Fitting an antibody to a Proteus DUF2732 protein

Let's begin with a histidine. It sits on a helix of our target, a DUF2732 domain-containing protein from Proteus, at a spot where the heavy and light chains of our antibody Fv meet. Every structure and every change in binding I describe is computed, and none is measured.

Here is the target: MTFICQDFLYLIIRGLIMSKESDVTDLINAVREDERKSRAVFYAVRLHSLISKITSEQMERPEIVQLVEGEIENIEHQAQEWNYV

And here is the starting antibody: VH: QVQLVQSGAEVKKPGSSVKVSCKASGGSISRLVIGWVRQAPGQGLEWVGSVQPQSGLANYARKFQGRVTITADKSSNIAYMELTSLRFEDTAVYYCARLKPSLLKGIPGGLSMDIDVWGQGTTVTVSS VL: QSALTQPPSASGSPGQSVTISCTGTYNDIGGYNSVSWYQQHAGKVPKLMIFEDSKRPSGVPDRFSGSKSGNTASLTVSGLQAEDEADYYCSSFLRNEFVIVFGGGTKLTVL

Here is the predicted structure of the unmutated complex.
Amino acid sequence: MTFICQDFLYLIIRGLIMSKESDVTDLINAVREDERKSRAVFYAVRLHSLISKITSEQMERPEIVQLVEGEIENIEHQAQEWNYV
Amino acid sequence: QVQLVQSGAEVKKPGSSVKVSCKASGGSISRLVIGWVRQAPGQGLEWVGSVQPQSGLANYARKFQGRVTITADKSSNIAYMELTSLRFEDTAVYYCARLKPSLLKGIPGGLSMDIDVWGQGTTVTVSS
Amino acid sequence: QSALTQPPSASGSPGQSVTISCTGTYNDIGGYNSVSWYQQHAGKVPKLMIFEDSKRPSGVPDRFSGSKSGNTASLTVSGLQAEDEADYYCSSFLRNEFVIVFGGGTKLTVL
Repeated sequence: MTFICQDFLYLIIRGLIMSKESDVTDLINAVREDERKSRAVFYAVRLHSLISKITSEQMERPEIVQLVEGEIENIEHQAQEWNYV
Repeated sequence: QVQLVQSGAEVKKPGSSVKVSCKASGGSISRLVIGWVRQAPGQGLEWVGSVQPQSGLANYARKFQGRVTITADKSSNIAYMELTSLRFEDTAVYYCARLKPSLLKGIPGGLSMDIDVWGQGTTVTVSS
Repeated sequence: QSALTQPPSASGSPGQSVTISCTGTYNDIGGYNSVSWYQQHAGKVPKLMIFEDSKRPSGVPDRFSGSKSGNTASLTVSGLQAEDEADYYCSSFLRNEFVIVFGGGTKLTVL
């Protein structure tokens, strides 16, 4: 009984340690998934808004190119700001 | 917790302009979509338009195209709506709003947009 | 025109269920557009009750439920309570036009 109790306590301690490491891994994966979803949403908003603006203002091709190039620059700038956070 | 606090009530004459401000606290507006909704006395909700403060890109409801300008100043954390050539029917409470976008599962290119934070409203009265 | 149609009023007794309809076209409800519902008490700002057709924000009781079939969305308020007396607005986001459209509103009276 004493040996079994000591071995059992060791297994419980290992289980608690493994649980804490699993919780940290699950948290990291949840944060990474949340970031991916947030970026996808952000770009979807930008693209839908651009398409709607091009259509509603009946833009000519040179205007469309300038608008999209400007948005590309904005997206690149925002990626740098995310790194500072 | 983001909160939106709007400028005070305005009384304007027909043909003039109004500029309503919306200051955010508890978070930056830079990555948000800020919208504007109005409600005439005893009437329903009506969409005016939106701006993405990071890019300055704005989209307007067709009814307001040409009369409304929606802008944002990221440094002061304030969004603005300016409505020109005011008419009596422009009398309303004007709400600023934080929009929350989401991708629709199972729908390619599907995007939803909901208002999860409202300003307290700004009453604009157009009278002679 | 992309206005959404709601009945101007609805009523029910405490404990009953009331369903409010919101009808549009394929381009504003029936296609790939998601529907939201807002509650507005007299003199107050609106509050989001349902989004993405049937989802509830945190803090909204599960007696508020939403559904969509074809070009019609529905808000059901079960176990009706006095504080549910308010105006209710449906909305849809038209992603190709990047605008929100609202229904005309339904005044819910608790008898």

I number each chain sequentially, so these aren't standard antibody numbers. Our histidine is target H48. In the starting model, CDR-H3 covers target A40, V41, A44 and V45, while CDR-H2 faces the more polar R46, S49 and K53. CDR-L3 lies against target H48 and reaches S52. Each variant is made from the running best and compared with it.

We start in CDR-H3, with heavy P101A and L103F. Put simply, the pair is predicted to leave the antibody sticking about as tightly as before. The alanine only grazes target V41 and V45, where the proline rested firmly. The phenylalanine keeps the leucine's contacts with target A40 and V41 and adds A44. A loss and a gain may cancel, or both may be minor. We keep the starting design.

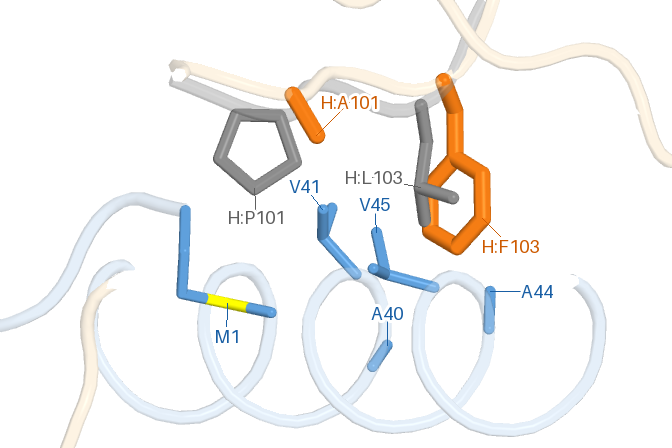
Heavy P101A and L103F near target A40, V41, A44 and V45, with old side chains gray, new ones orange and target residues blue. Each close-up shows one of several predicted models, with close polar atoms joined by dashes; the text follows the consensus of the predictions, so the two can differ.

Next is light R95N, in CDR-L3, which is computed to be affinity-neutral. Arginine and asparagine both lie against target H48, so that contact doesn't seem to need a long, positive side chain. The arginine stays.

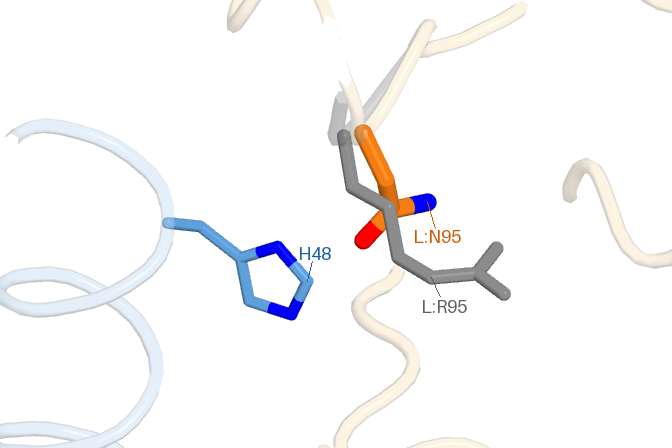
Light R95N beside target H48.

The heavy S102T variant shows essentially unchanged binding in the model. This CDR-H3 serine only brushes target V41, and so does threonine, despite its extra methyl group. We don't carry it forward.

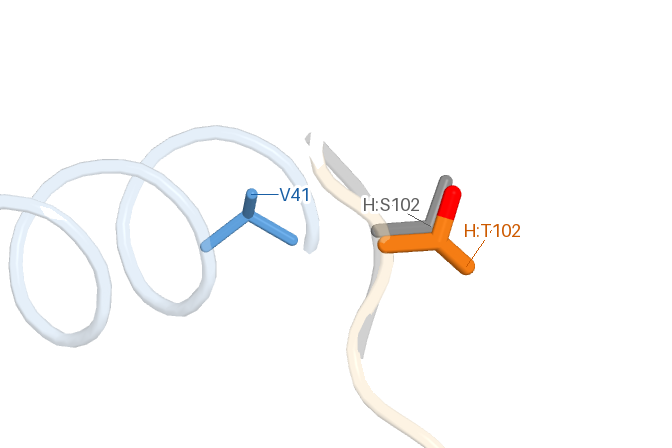
Heavy S102T beside target V41.

Over in CDR-H2, the predicted effect of heavy Q54I is that binding gets neither stronger nor weaker. The glutamine lies against target R46 and Q78 and hydrogen-bonds to E81. Isoleucine can't make that bond, but it keeps Q78 and finds target F42. Heavy R31 also picks up F42, and heavy Q52 settles against R46. It looks like an even trade of polar for nonpolar contact, and we keep glutamine.

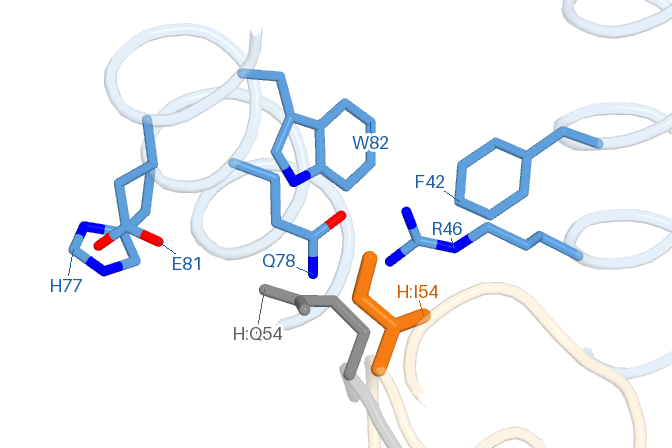
Heavy Q54I among target F42, R46, Q78 and E81.

If the antibody takes on heavy L103I, its predicted engagement with the target is preserved. Branching closer to the backbone, isoleucine holds target V41 but lets go of A40, while heavy Q54 gains contact with target F42. The exact hydrophobic shape at 103 seems to matter little, and the running best stands.

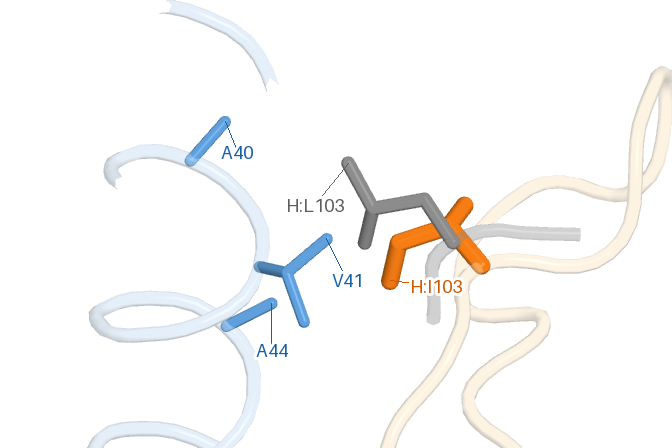
Heavy L103I near target A40, V41 and A44.

Now heavy N59Q, in CDR-H2, which I'd call a loser for predicted binding. The asparagine nestles against target S49 and hydrogen-bonds to both its side chain and its backbone. Glutamine offers the same amide one carbon farther out, and the model can no longer place the antibody reliably. My inference is that those bonds need asparagine's exact reach, so we keep it.

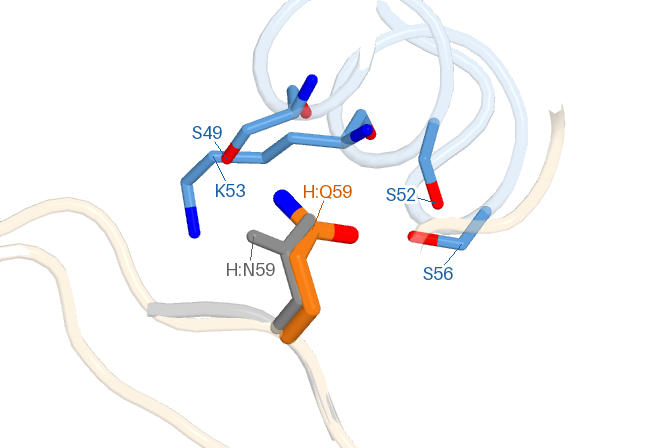
Heavy N59Q, laid onto the earlier design's pose, near target S49, S52, K53 and S56.

Back in CDR-H3, heavy L103S with L111E is predicted to make the antibody stick less tightly. The leucine at 103 covers target A40 and V41, and the one at 111 covers A44, V45 and H48. With both turned polar, there is no dependable model of the complex. Burying a charge against alanine and valine would be costly, but this pair alone can't assign the blame. We set it aside.

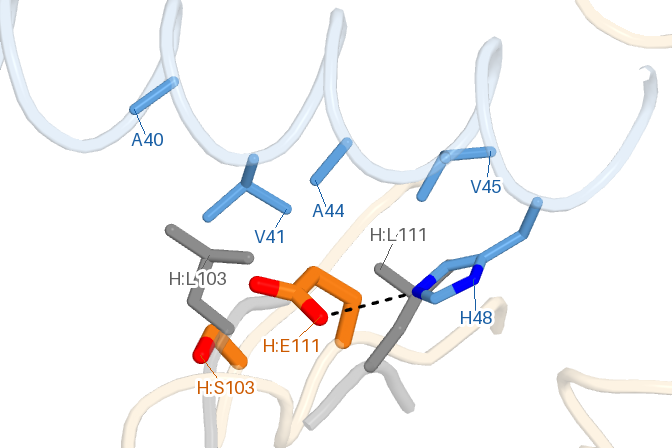
Heavy L103S and L111E near target A40, V41, A44, V45 and H48.

In the modelled complex, light N96E is an affinity-neutral mutation. This CDR-L3 asparagine hardly reaches target S52, whereas the glutamate hydrogen-bonds to it through the backbone, and heavy Q52 gains contact with target R46. A backbone bond makes no use of the new charge, which may be why little changes. Asparagine stays.

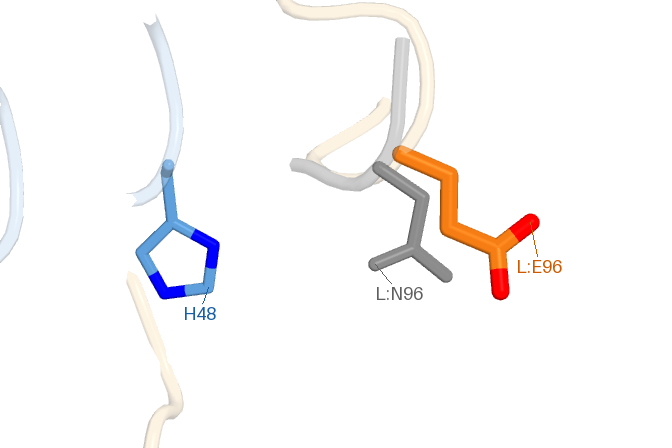
Light N96E near target H48.

The heavy S55D variant shows improved binding in the prediction. The serine, in CDR-H2, only skims target R46, E71 and N74. Aspartate forms a salt bridge with R46 and a hydrogen bond with N74, though it also comes close to the negative E71. Elsewhere, heavy R31 gains target F42, heavy Q54 loses its packing against target Q78, and heavy A58 loses its backbone bond to target K53. The new charge pair apparently outweighs those costs, and this becomes the running best.

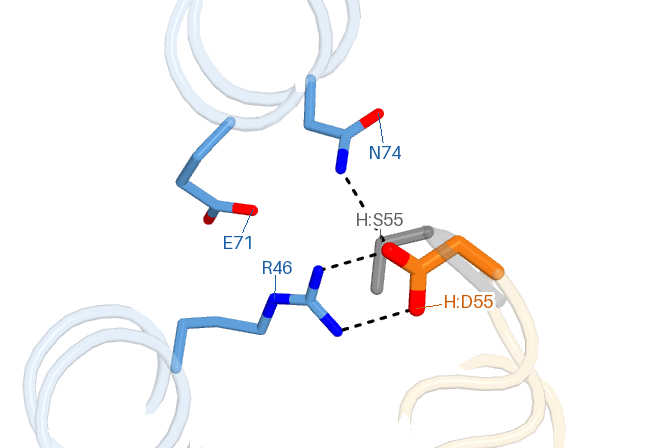
Heavy S55D among target R46, E71 and N74.

The predicted effect of heavy L57S with L111S is that binding gets much weaker. Heavy L57, in CDR-H2, lies across target R46, S49, L50 and K53, and heavy L111 covers A44, V45 and H48. With serines in their place, no convincing arrangement emerges. Probably too much hydrophobic surface is gone, though I can't divide the loss between the two. Both leucines stay.

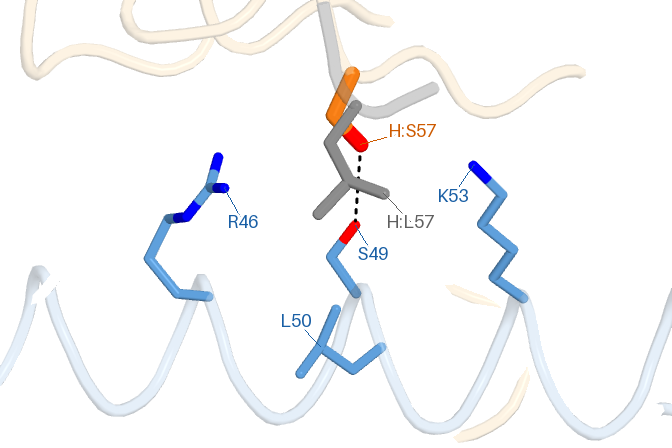
Heavy L57S near target R46, S49, L50 and K53.

If the antibody takes on heavy L103S alone, its predicted engagement is enhanced. The serine gives up the leucine's hold on target A40 and merely brushes V41, and heavy M113 loses target V45. But light N96 now hydrogen-bonds to target H48 and rests against I51. Perhaps a smaller residue here lets the antibody settle so that CDR-L3 fits more closely. This also points to L111E as the likelier culprit in the earlier pair, although that pair lacked heavy D55. L103S joins the running best.

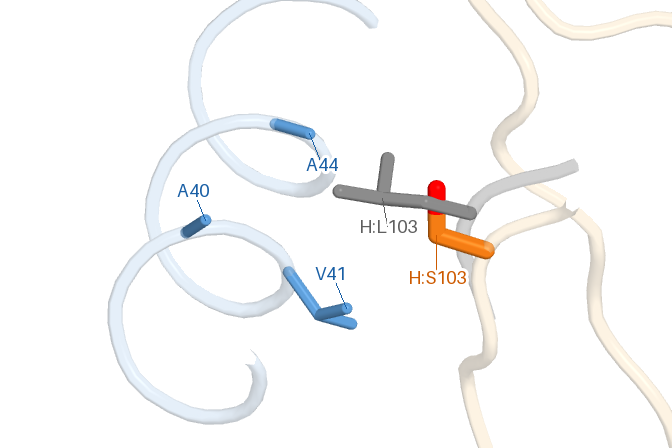
Heavy L103S near target A40, V41 and A44.

I'd call heavy S102T with light E97D neutral for predicted binding. Position 102 goes from brushing target V41 to having no lasting contact, and heavy L57 picks up target R46. In CDR-L3, light 97 bonds to target S52 through its backbone, which aspartate does just as glutamate did. We keep neither mutation.

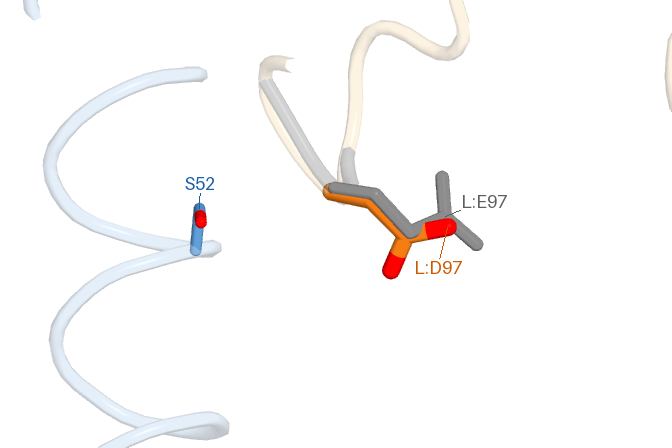
Light E97D beside target S52.

Now take heavy D55S with light E97I. Put simply, the antibody is predicted to stick far less tightly. The reversion removes the salt bridge to target R46, and isoleucine replaces the glutamate whose backbone bonds to target S52. The model offers no trustworthy complex. Losing the aspartate plausibly hurts, given what it gained us, and a branched hydrophobic residue might disturb CDR-L3, but E97I is never tested alone. The running best is unchanged.

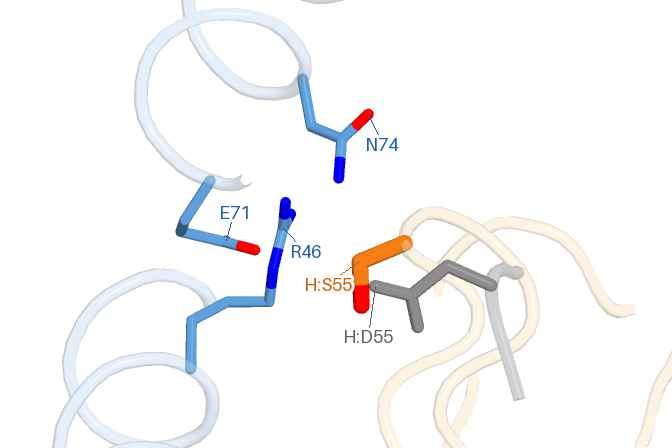
Heavy D55S among target R46, E71 and N74.

For the antibody on its target, heavy L57M with N59S is computed to reduce affinity. Methionine keeps target S49 and L50 but loses K53. Heavy N59 has by now added a hydrogen bond to target S52 to its bonds with S49, and serine makes none of them, just grazing S52. Heavy M113 regains target V45, evidently without making up the difference. This fits a need for asparagine's reach, though the methionine may share the blame. We drop both.

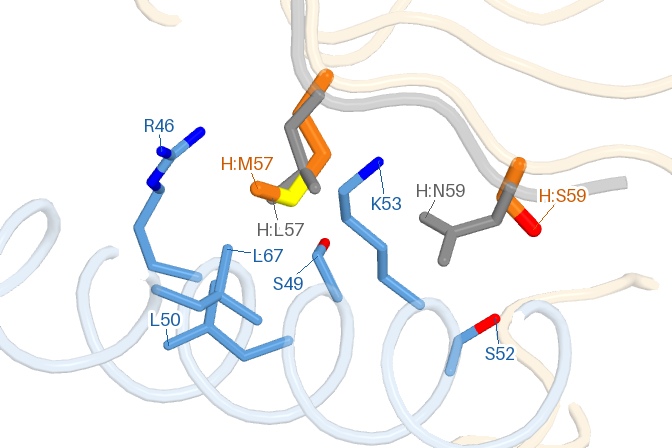
Heavy L57M and N59S near target S49, L50, S52 and K53.

The heavy G109K variant shows about the same predicted binding. In the running best, this CDR-H3 glycine is only in glancing contact with target H48, and lysine finds no consistent partner on the target. It presumably points into solvent. We stay with glycine.

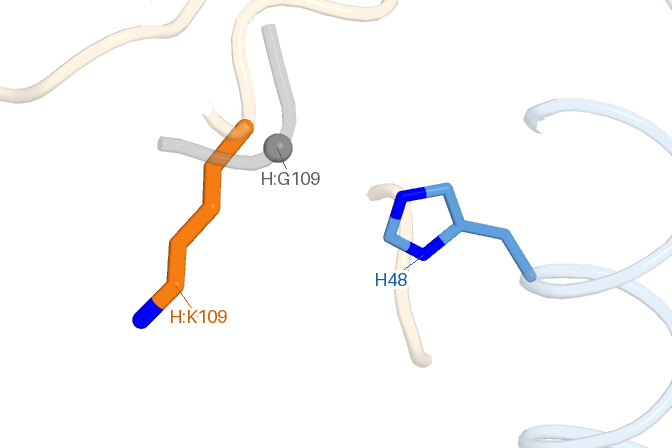
Heavy G109K near target H48.

The predicted effect of heavy S103Y is that binding gets weaker. Where serine just brushes target V41, tyrosine presses against both V41 and A44. Yet light N96 loses target H48 and I51, and heavy N59 loses its bond to target S52. That largely reverses what we saw with L103S, and it suggests that bulk here costs better contacts farther along the helix. Serine stays.

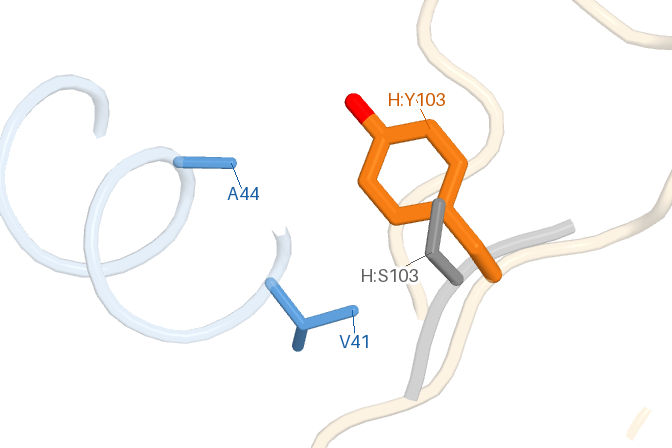
Heavy S103Y beside target V41 and A44.

If the antibody takes on heavy V33I and K105E, its predicted engagement is enhanced. In CDR-H1, isoleucine only skims target V45, as valine did. In CDR-H3, neither lysine nor glutamate at 105 keeps any contact with the target. Heavy L57 gains target R46, but the contacts don't really explain the result, and I can't credit either mutation alone. Both go into the running best.

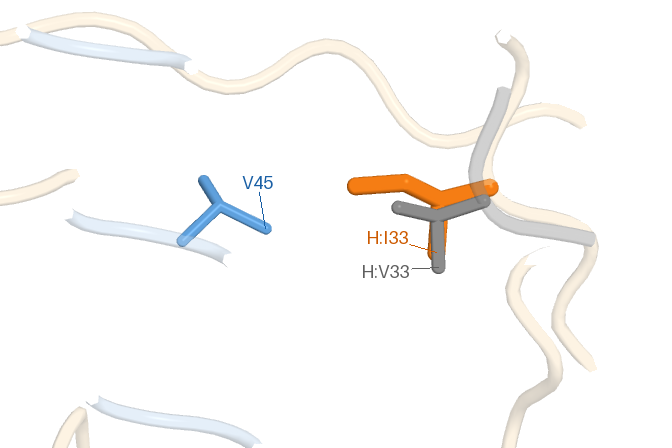
Heavy V33I near target V45.

That makes this our best design overall, carrying heavy V33I, S55D, L103S and K105E with the original light chain. Its predicted binding is far better than the start's, although the modelled interface is only moderately certain.

Here is its sequence: VH: QVQLVQSGAEVKKPGSSVKVSCKASGGSISRLIIGWVRQAPGQGLEWVGSVQPQDGLANYARKFQGRVTITADKSSNIAYMELTSLRFEDTAVYYCARLKPSSLEGIPGGLSMDIDVWGQGTTVTVSS VL: QSALTQPPSASGSPGQSVTISCTGTYNDIGGYNSVSWYQQHAGKVPKLMIFEDSKRPSGVPDRFSGSKSGNTASLTVSGLQAEDEADYYCSSFLRNEFVIVFGGGTKLTVL

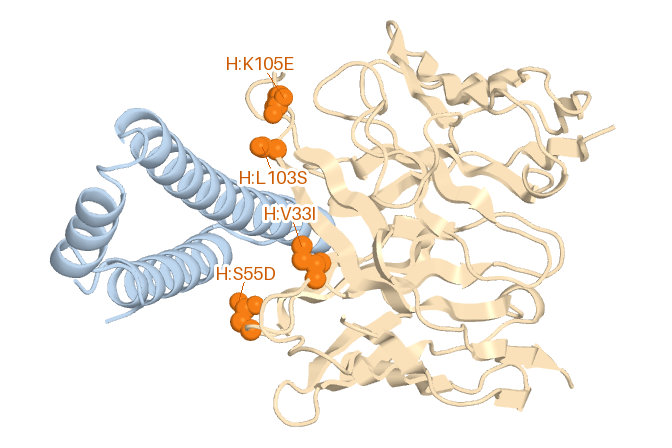
The final complex, with the target pale blue, the antibody pale orange and the side chains that differ from the start as orange spheres.

So what does this target want? The predictions favor an aspartate at heavy 55 to pair with target R46, even with E71 nearby, and an asparagine at heavy 59 to hydrogen-bond with target S49 and S52. They favor keeping the leucines at heavy 57, across target L50 and its neighbors, and at heavy 111, against target V45, although those positions were only changed in pairs. At heavy 103 they favor a small serine, apparently because it lets light N96 reach target H48 and I51. Heavy I33 and E105 are favored together, for reasons that remain unclear.

In the final model, heavy P101 and light F98 also cover target V45, heavy Q52 bonds to target R46 and S49, heavy R31 pairs with target E81, and the CDR-L3 backbone holds target S52. Heavy 54, 102 and 109 and light 95 tolerate the replacements tried. What the predictions discourage is bulk at heavy 103, a longer or shorter side chain at heavy 59, and combinations that turn the central leucines polar or give up the salt bridge to target R46.